# Side-chain swaps in a minibinder for YtfE

The starting design is a 63-residue helical minibinder that lays its second and third helices against a largely helical surface of the bacterial iron-sulfur cluster repair protein YtfE. Every structure and outcome here is a computed prediction, and none comes from an experiment.

Target sequence: MPGPVEILMHEHRIIERALRALRGVCQRFEKGEAVPADVPVRLVEFIQTFADRCHHGKEEKHLFPALEERGVPRDGGPIGVMLYEHELGRGFVREMAEAASAYARGESAAAARFVNAAQQYMDLLAQHIYKEDNVLFQIAQSVLDAPAKTGLAEAFEREEAALGLGTHEQYETLAGELERAWAT

Starting binder: MKLTIKELVEAVMEVVERLKDEISEEEAANYGIWNAFEENPDLSLEEKKELVEEVKKELKKRQ

Modelled complex:
Amino acid sequence: MPGPVEILMHEHRIIERALRALRGVCQRFEKGEAVPADVPVRLVEFIQTFADRCHHGKEEKHLFPALEERGVPRDGGPIGVMLYEHELGRGFVREMAEAASAYARGESAAAARFVNAAQQYMDLLAQHIYKEDNVLFQIAQSVLDAPAKTGLAEAFEREEAALGLGTHEQYETLAGELERAWAT
Amino acid sequence: MKLTIKELVEAVMEVVERLKDEISEEEAANYGIWNAFEENPDLSLEEKKELVEEVKKELKKRQ
């Protein structure tokens, strides 16, 4: 029943819960406090699976091509910028993943490396999500007709199913758990 | 050096005037806002929010 923009904006709310948890973990590290060894790894797993493979996958594979067909530019326009920012974010997440793994092994300085990469990721994502929610997705509502919206929503359900049965919902639950435990 | 929110709104509304005969005013405003964000990379998130809200107010005046 929800349209493709509503689906993606709902997922932004879920991602924002995980980002609040990430910020709380970073604040603890900045105070010299520890967190359980698996917490940075679980945050990275959420980001790589829910935010990137599924959410950005829906955008890159389905939404952006549909917008390009309807005149929204890639080069010199919003689609190119969003794709660039997705790749930049992947770079920060790779750095976070390496630092999270090092932290779980007890390596000194891993927490500081995690904070450095995570701060850049959070700053990028906050701006990125805002621009999508309030500008790009409003353009999408203007240019997509009802059959296109239905087809996109169906494609998004197939992307969710590709994660595995119930997996999308499990990551929604995980985001809430991480937020309750770590957000400040 | 840094454009004020009022100056940015004016820039967006110039885009609206340029495109009004080709696309809706709301769509034109969104492209104008996008251009303002890209041309002004030093805008904070709060400044981006303010620009969007002020453009919405300007569009309402035209109805």

The binder's second helix runs from the target's Ser142, past Ile139 and Val135, to Pro78, Val81 and Met82. Its third helix meets the target's Gln127 and Tyr130. Each candidate makes one swap in the parent, the best design so far, and is compared with it.

## 1. What happens when Leu45 changes to Phe?

Leu45, on the binder's third helix, rests against the target's Tyr130. With the swap, predicted binding is stronger. Phe45 keeps that contact and reaches the target's Ala126 and Gln127, perhaps because a ring covers more surface. Elsewhere, the binder's Ile33 meets the target's Val135, while its Glu38 loses a salt bridge to Lys131 and its Lys48 leaves Tyr130. This candidate becomes the parent.

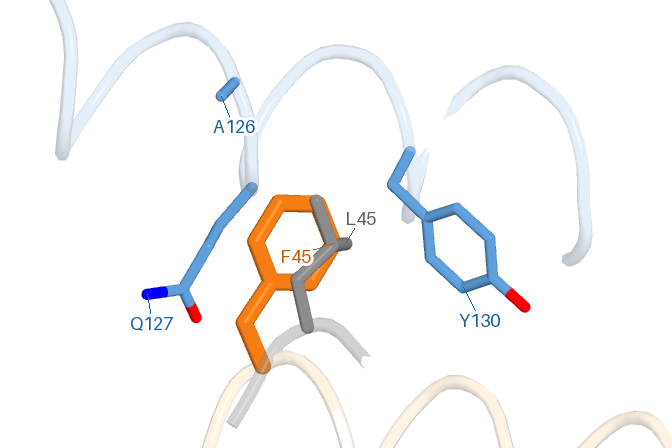
Leu45 to Phe beside Ala126, Gln127 and Tyr130, with the old side chain gray, the new one orange and target residues blue. Dashes in these pictures mark polar contacts in a single prediction; the description keeps to bonds found in a majority of the models.

## 2. How does Phe45 to Tyr fare?

The binder's Phe45 lies against the target's Ala126, Gln127 and Tyr130. Predicted affinity decreases sharply, and the candidate cannot be placed reliably on the target. The added hydroxyl may lack room or a polar partner, but there are no dependable contacts to check.

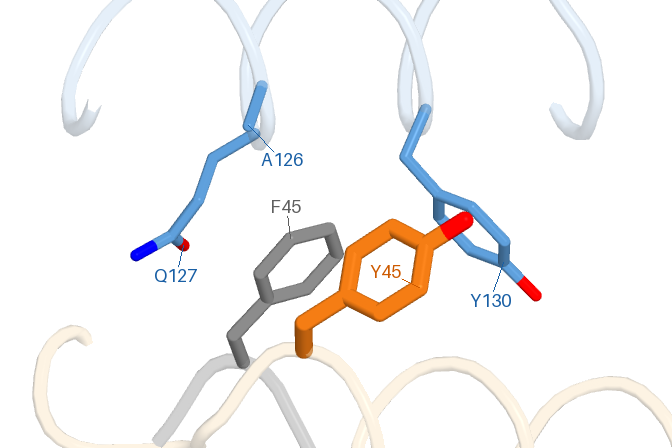
Phe45 to Tyr, with the target's Ala126, Gln127 and Tyr130.

## 3. What comes of swapping Ile33 to Leu?

Ile33, on the binder's second helix, touches the target's Val135. The modelled interaction gets much weaker, again without a trustworthy arrangement of the two chains. Leucine branches farther from the backbone, which might disturb local packing, though this is speculation.

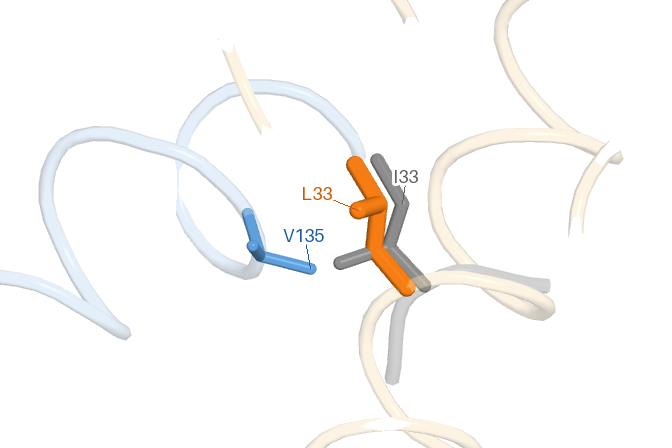
Ile33 to Leu near the target's Val135.

## 4. What does Lys49 to His do?

The binder's Lys49 lies along the target's Tyr130 from the third helix. Predicted binding is far weaker with histidine. His49 hydrogen bonds to Tyr130, the binder's Phe37 also reaches that ring, and the Glu38 salt bridge returns, while Ile33 loses Val135. These gains apparently fail to replace the fit of lysine's flexible chain.

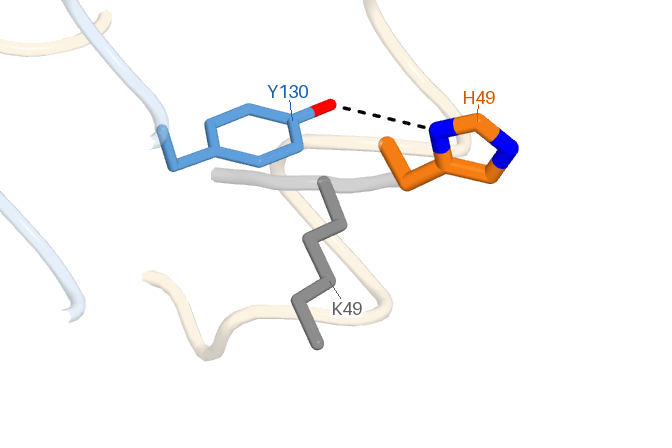
Lys49 to His beside the target's Tyr130.

## 5. How does the interface respond to swapping Asn30 to Leu?

Asn30 is a polar residue on the binder's second helix, set against the target's Ile139. Predicted affinity increases. Leu30 contacts the target's Val135 and Gln138 as well as Ile139, and a hydrocarbon side chain probably suits this greasy patch better than an amide. The binder's Glu27 also gains a hydrogen bond to the target's Ser142, while Ile33 eases off Val135. The new parent carries Leu30 and Phe45.

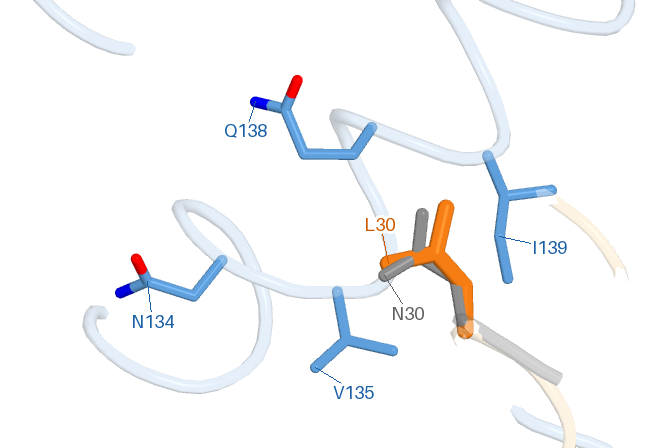
Asn30 to Leu among the target's Asn134, Val135, Gln138 and Ile139.

## 6. What if Phe45 goes back to Leu?

In this parent, Phe45 still spans the target's Ala126, Gln127 and Tyr130. Predicted binding is about the same after the reversal. Leu45 touches only Tyr130, but the binder's Lys48 settles against Gln127 and Tyr130, possibly compensating. The ring's earlier advantage thus seems to depend on context. The parent keeps Phe45.

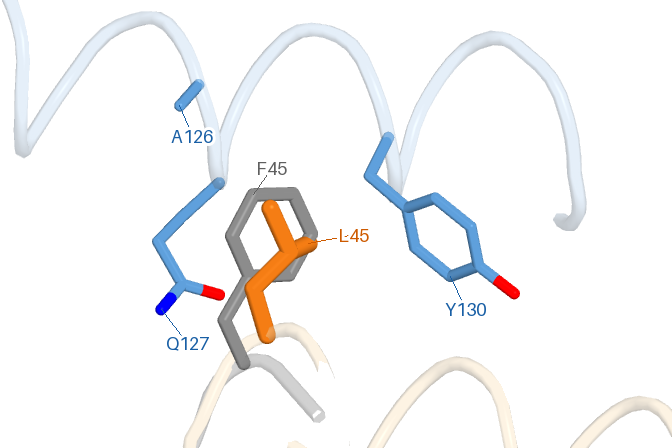
Phe45 to Leu, with the target's Ala126, Gln127 and Tyr130.

## 7. Where does Leu30 to Tyr lead?

The binder's Leu30 sits among the target's Val135, Gln138 and Ile139. The modelled interaction gets weaker. Tyr30 touches the same residues, so the contacts do not explain the loss. A compact aliphatic group may simply fit better than a long ring with a polar tip.

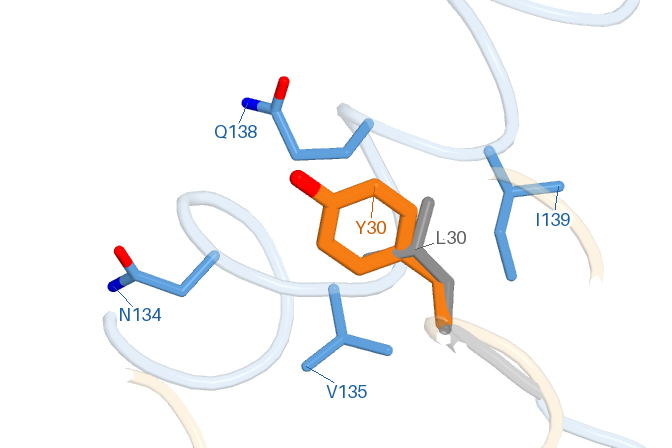
Leu30 to Tyr near the target's Asn134, Val135, Gln138 and Ile139.

## 8. What is the effect of Lys49 to Arg?

This swap keeps the positive charge of the binder residue lying along the target's Tyr130. Predicted affinity decreases. Arg49 forms a backbone hydrogen bond with Tyr130, and the binder's Phe37 and Lys48 move onto that residue as Val52 leaves it. Charge alone seems insufficient, and lysine's slimmer shape may matter.

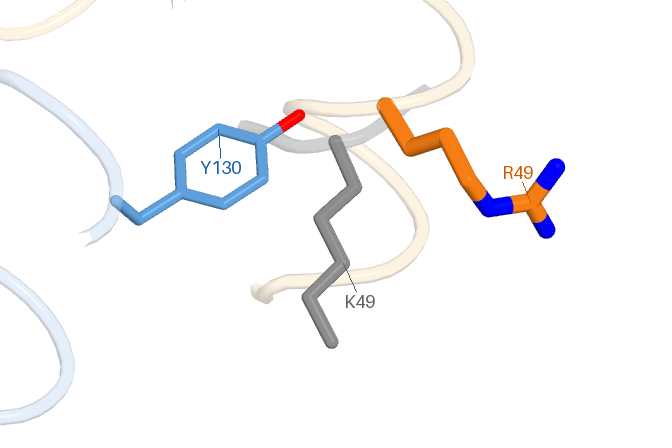
Lys49 to Arg beside the target's Tyr130.

## 9. How does Glu38 to Gln turn out?

Glu38, on the binder's second helix, touches the target's Val81. With the neutral amide, predicted binding is weaker. Gln38 keeps the Val81 contact. A lost attraction to the target's nearby Lys131 is plausible, although this parent shows no salt bridge there.

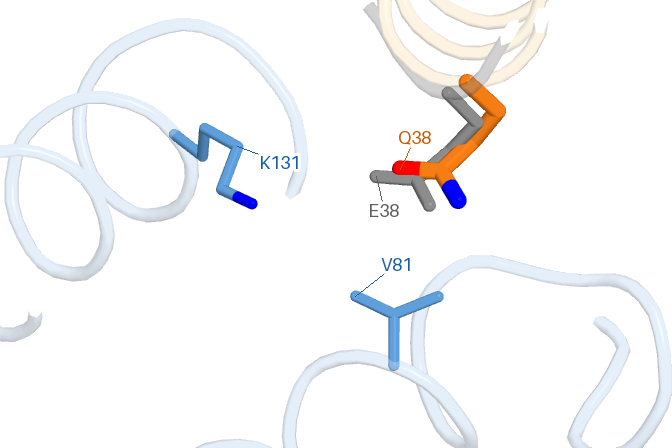
Glu38 to Gln, with the target's Val81 and Lys131.

## 10. What follows from swapping Lys48 to Glu?

From the binder's third helix, Lys48 hydrogen bonds to the target's Gln127. Reversing the charge makes the modelled interaction weaker. Glu48 only grazes the target's Gln127, Tyr130 and Lys131, and the binder's Glu38 loses Val81. Glutamate is shorter and cannot donate a hydrogen bond as lysine does, which may be the cause.

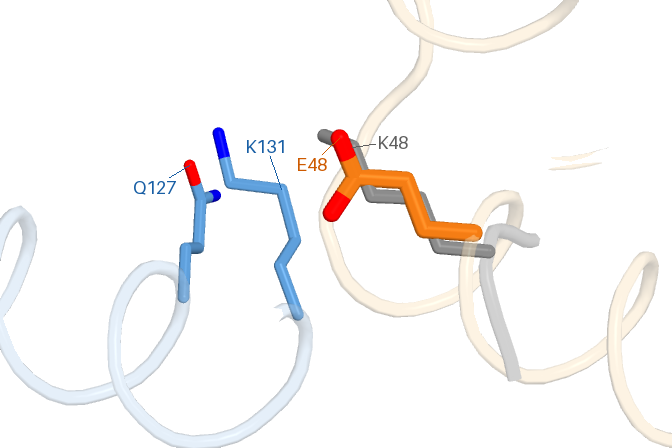
Lys48 to Glu near the target's Gln127 and Lys131.

## 11. What does Glu27 to Asp bring?

Glu27, on the binder's second helix, leans on the target's Ser142 and hydrogen bonds to it. Predicted affinity is essentially unchanged. The shorter Asp27 keeps the bond but gives up the packing, suggesting that this packing adds little. Glu27 stays in the parent.

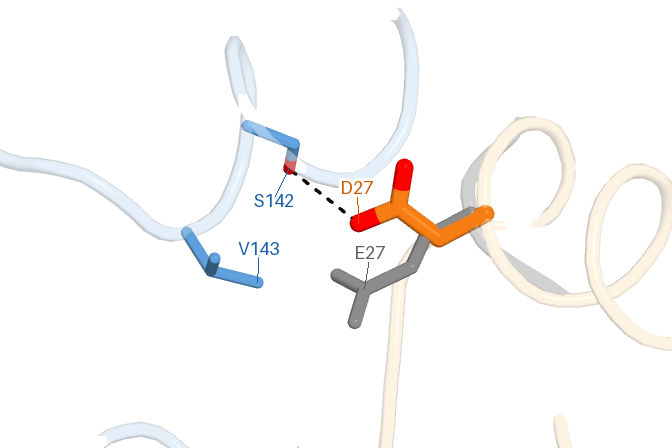
Glu27 to Asp beside the target's Ser142 and Val143.

## 12. What happens with Trp34 to Phe?

Trp34, on the binder's second helix, nestles among the target's Pro78, Val81, Met82, Lys131 and Val135. Predicted binding is much weaker. Phe34 has the same neighbours, but its smaller ring probably fills the space less well. The binder's Tyr31 and Phe37 reach the target's Pro78 and Tyr130 respectively, and Glu38 comes close to the target's Glu85, a potentially repulsive pairing.

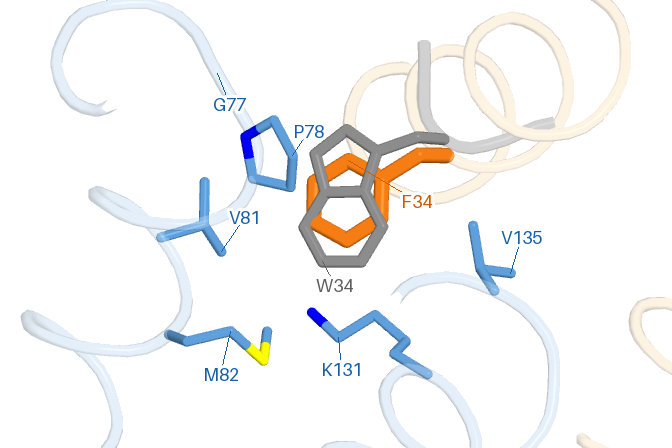
Trp34 to Phe among the target's Gly77, Pro78, Val81, Met82, Lys131 and Val135.

## 13. How does Lys49 to Phe compare?

Here an aromatic ring replaces the binder's lysine alongside the target's Tyr130. The modelled interaction gets far weaker. Phe49 hardly meets the tyrosine, the binder's Phe37 moves onto it, and Glu38 again approaches the target's Glu85. A rigid ring seems unable to lie where the flexible chain does.

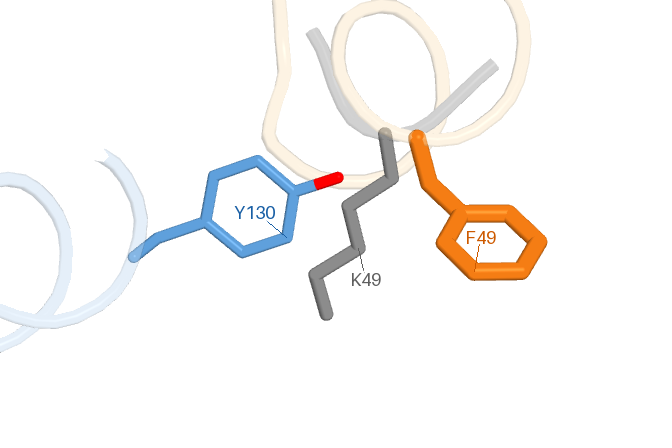
Lys49 to Phe beside the target's Tyr130.

## 14. What results from Lys48 to Asn?

The parent's Lys48 supplies a hydrogen bond to the target's Gln127. Predicted affinity decreases steeply with asparagine, which only brushes Gln127. It can donate hydrogen bonds but is probably too short here, so reach may explain both swaps at this position.

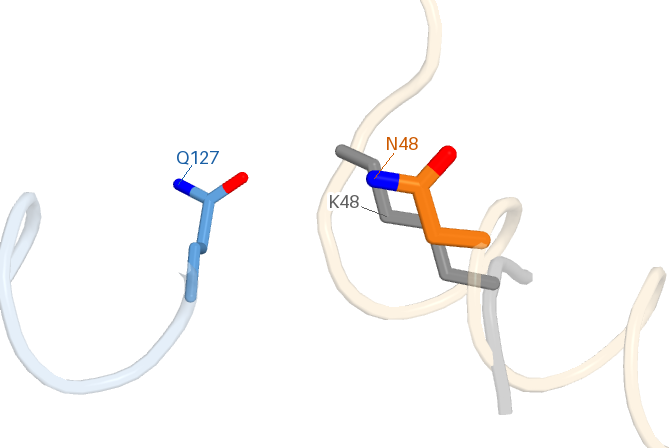
Lys48 to Asn near the target's Gln127.

## 15. What about Ile33 to Val?

In this parent, the binder's Ile33 makes only glancing contact with the target's Val135. Predicted binding holds roughly steady, and Val33 is just as peripheral. Valine shares isoleucine's branching next to the backbone, which may be why it is tolerated where leucine, in an earlier parent, is not. Ile33 remains.

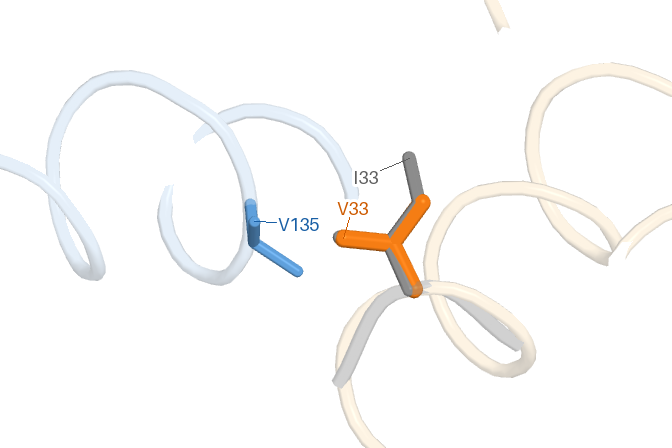
Ile33 to Val near the target's Val135.

## 16. How does Glu27 to Leu play out?

The binder's Glu27 rests on the target's Ser142 and shares a hydrogen bond with it. The modelled interaction gets stronger. Leu27 forfeits the bond but contacts the target's Ile139, Ser142 and Val143. Covering these hydrophobic neighbours probably outweighs one polar link. This candidate becomes the parent.

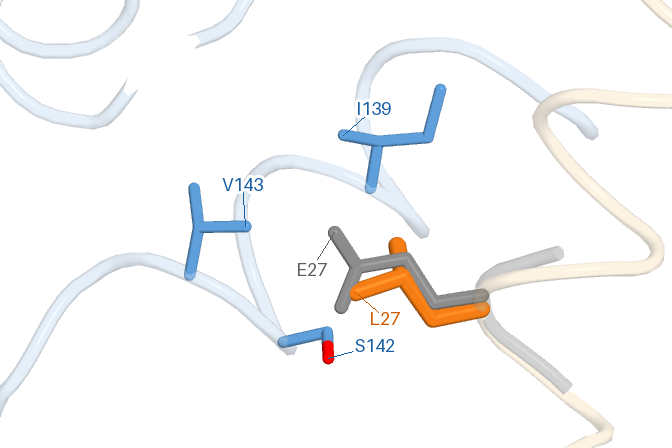
Glu27 to Leu among the target's Ile139, Ser142 and Val143.

## 17. What does Lys49 to Trp change?

The binder's Lys49 still lies along the target's Tyr130. With tryptophan, predicted affinity decreases. Trp49 makes a backbone hydrogen bond with Tyr130, and the binder's Phe37 gains that residue as Val52 loses it. Leu27 leaves the target's Ser142, while Glu38 pairs with Lys131 but nears Glu85. Like the other replacements for Lys49, it appears to unsettle the packing around Tyr130.

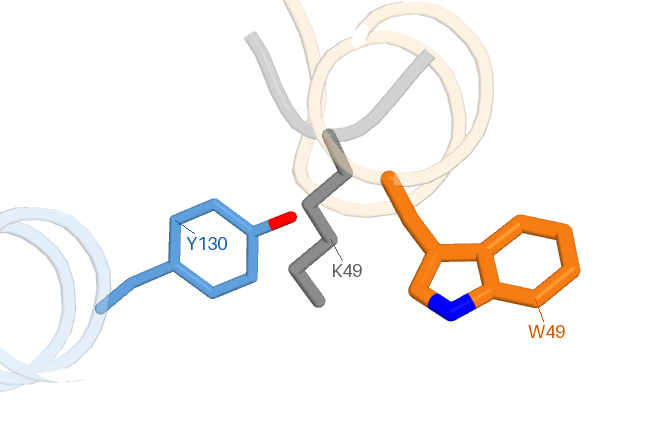
Lys49 to Trp beside the target's Tyr130.

## What does this target want from a binder?

The best design comes from candidate 16 and carries Leu45 to Phe, Asn30 to Leu and Glu27 to Leu. Its predicted binding is far stronger than the starting design's, and its interface is modelled with confidence.

Final binder: MKLTIKELVEAVMEVVERLKDEISEELAALYGIWNAFEENPDLSFEEKKELVEEVKKELKKRQ

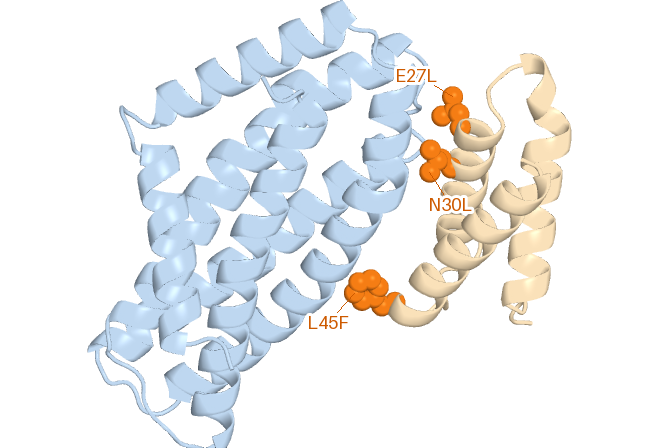
The whole final complex, with the target pale blue, the binder pale orange and side chains that differ from the start as orange spheres.

On the binder's second helix, the predictions favor leucines at 27 and 30 over the target's hydrophobic strip of Val135, Ile139 and Val143. They also favor the large ring of Trp34 beside the target's Pro78, Val81 and Met82, an acidic Glu38, and Ile or Val at 33. On the third helix, they favor a hydrophobic Phe or Leu at 45, a long donor in Lys48 for the target's Gln127, and a slender Lys49 along its Tyr130. The binder's Tyr31, Phe37 and Val52 also make contact but are untested.

The predictions argue against tyrosine at 30 or 45, leucine at 33, a smaller ring at 34, glutamine at 38, shorter side chains at 48, and rings or arginine at 49. Across this surface, they seem to reward well-fitted nonpolar contact more reliably than an added hydrogen bond.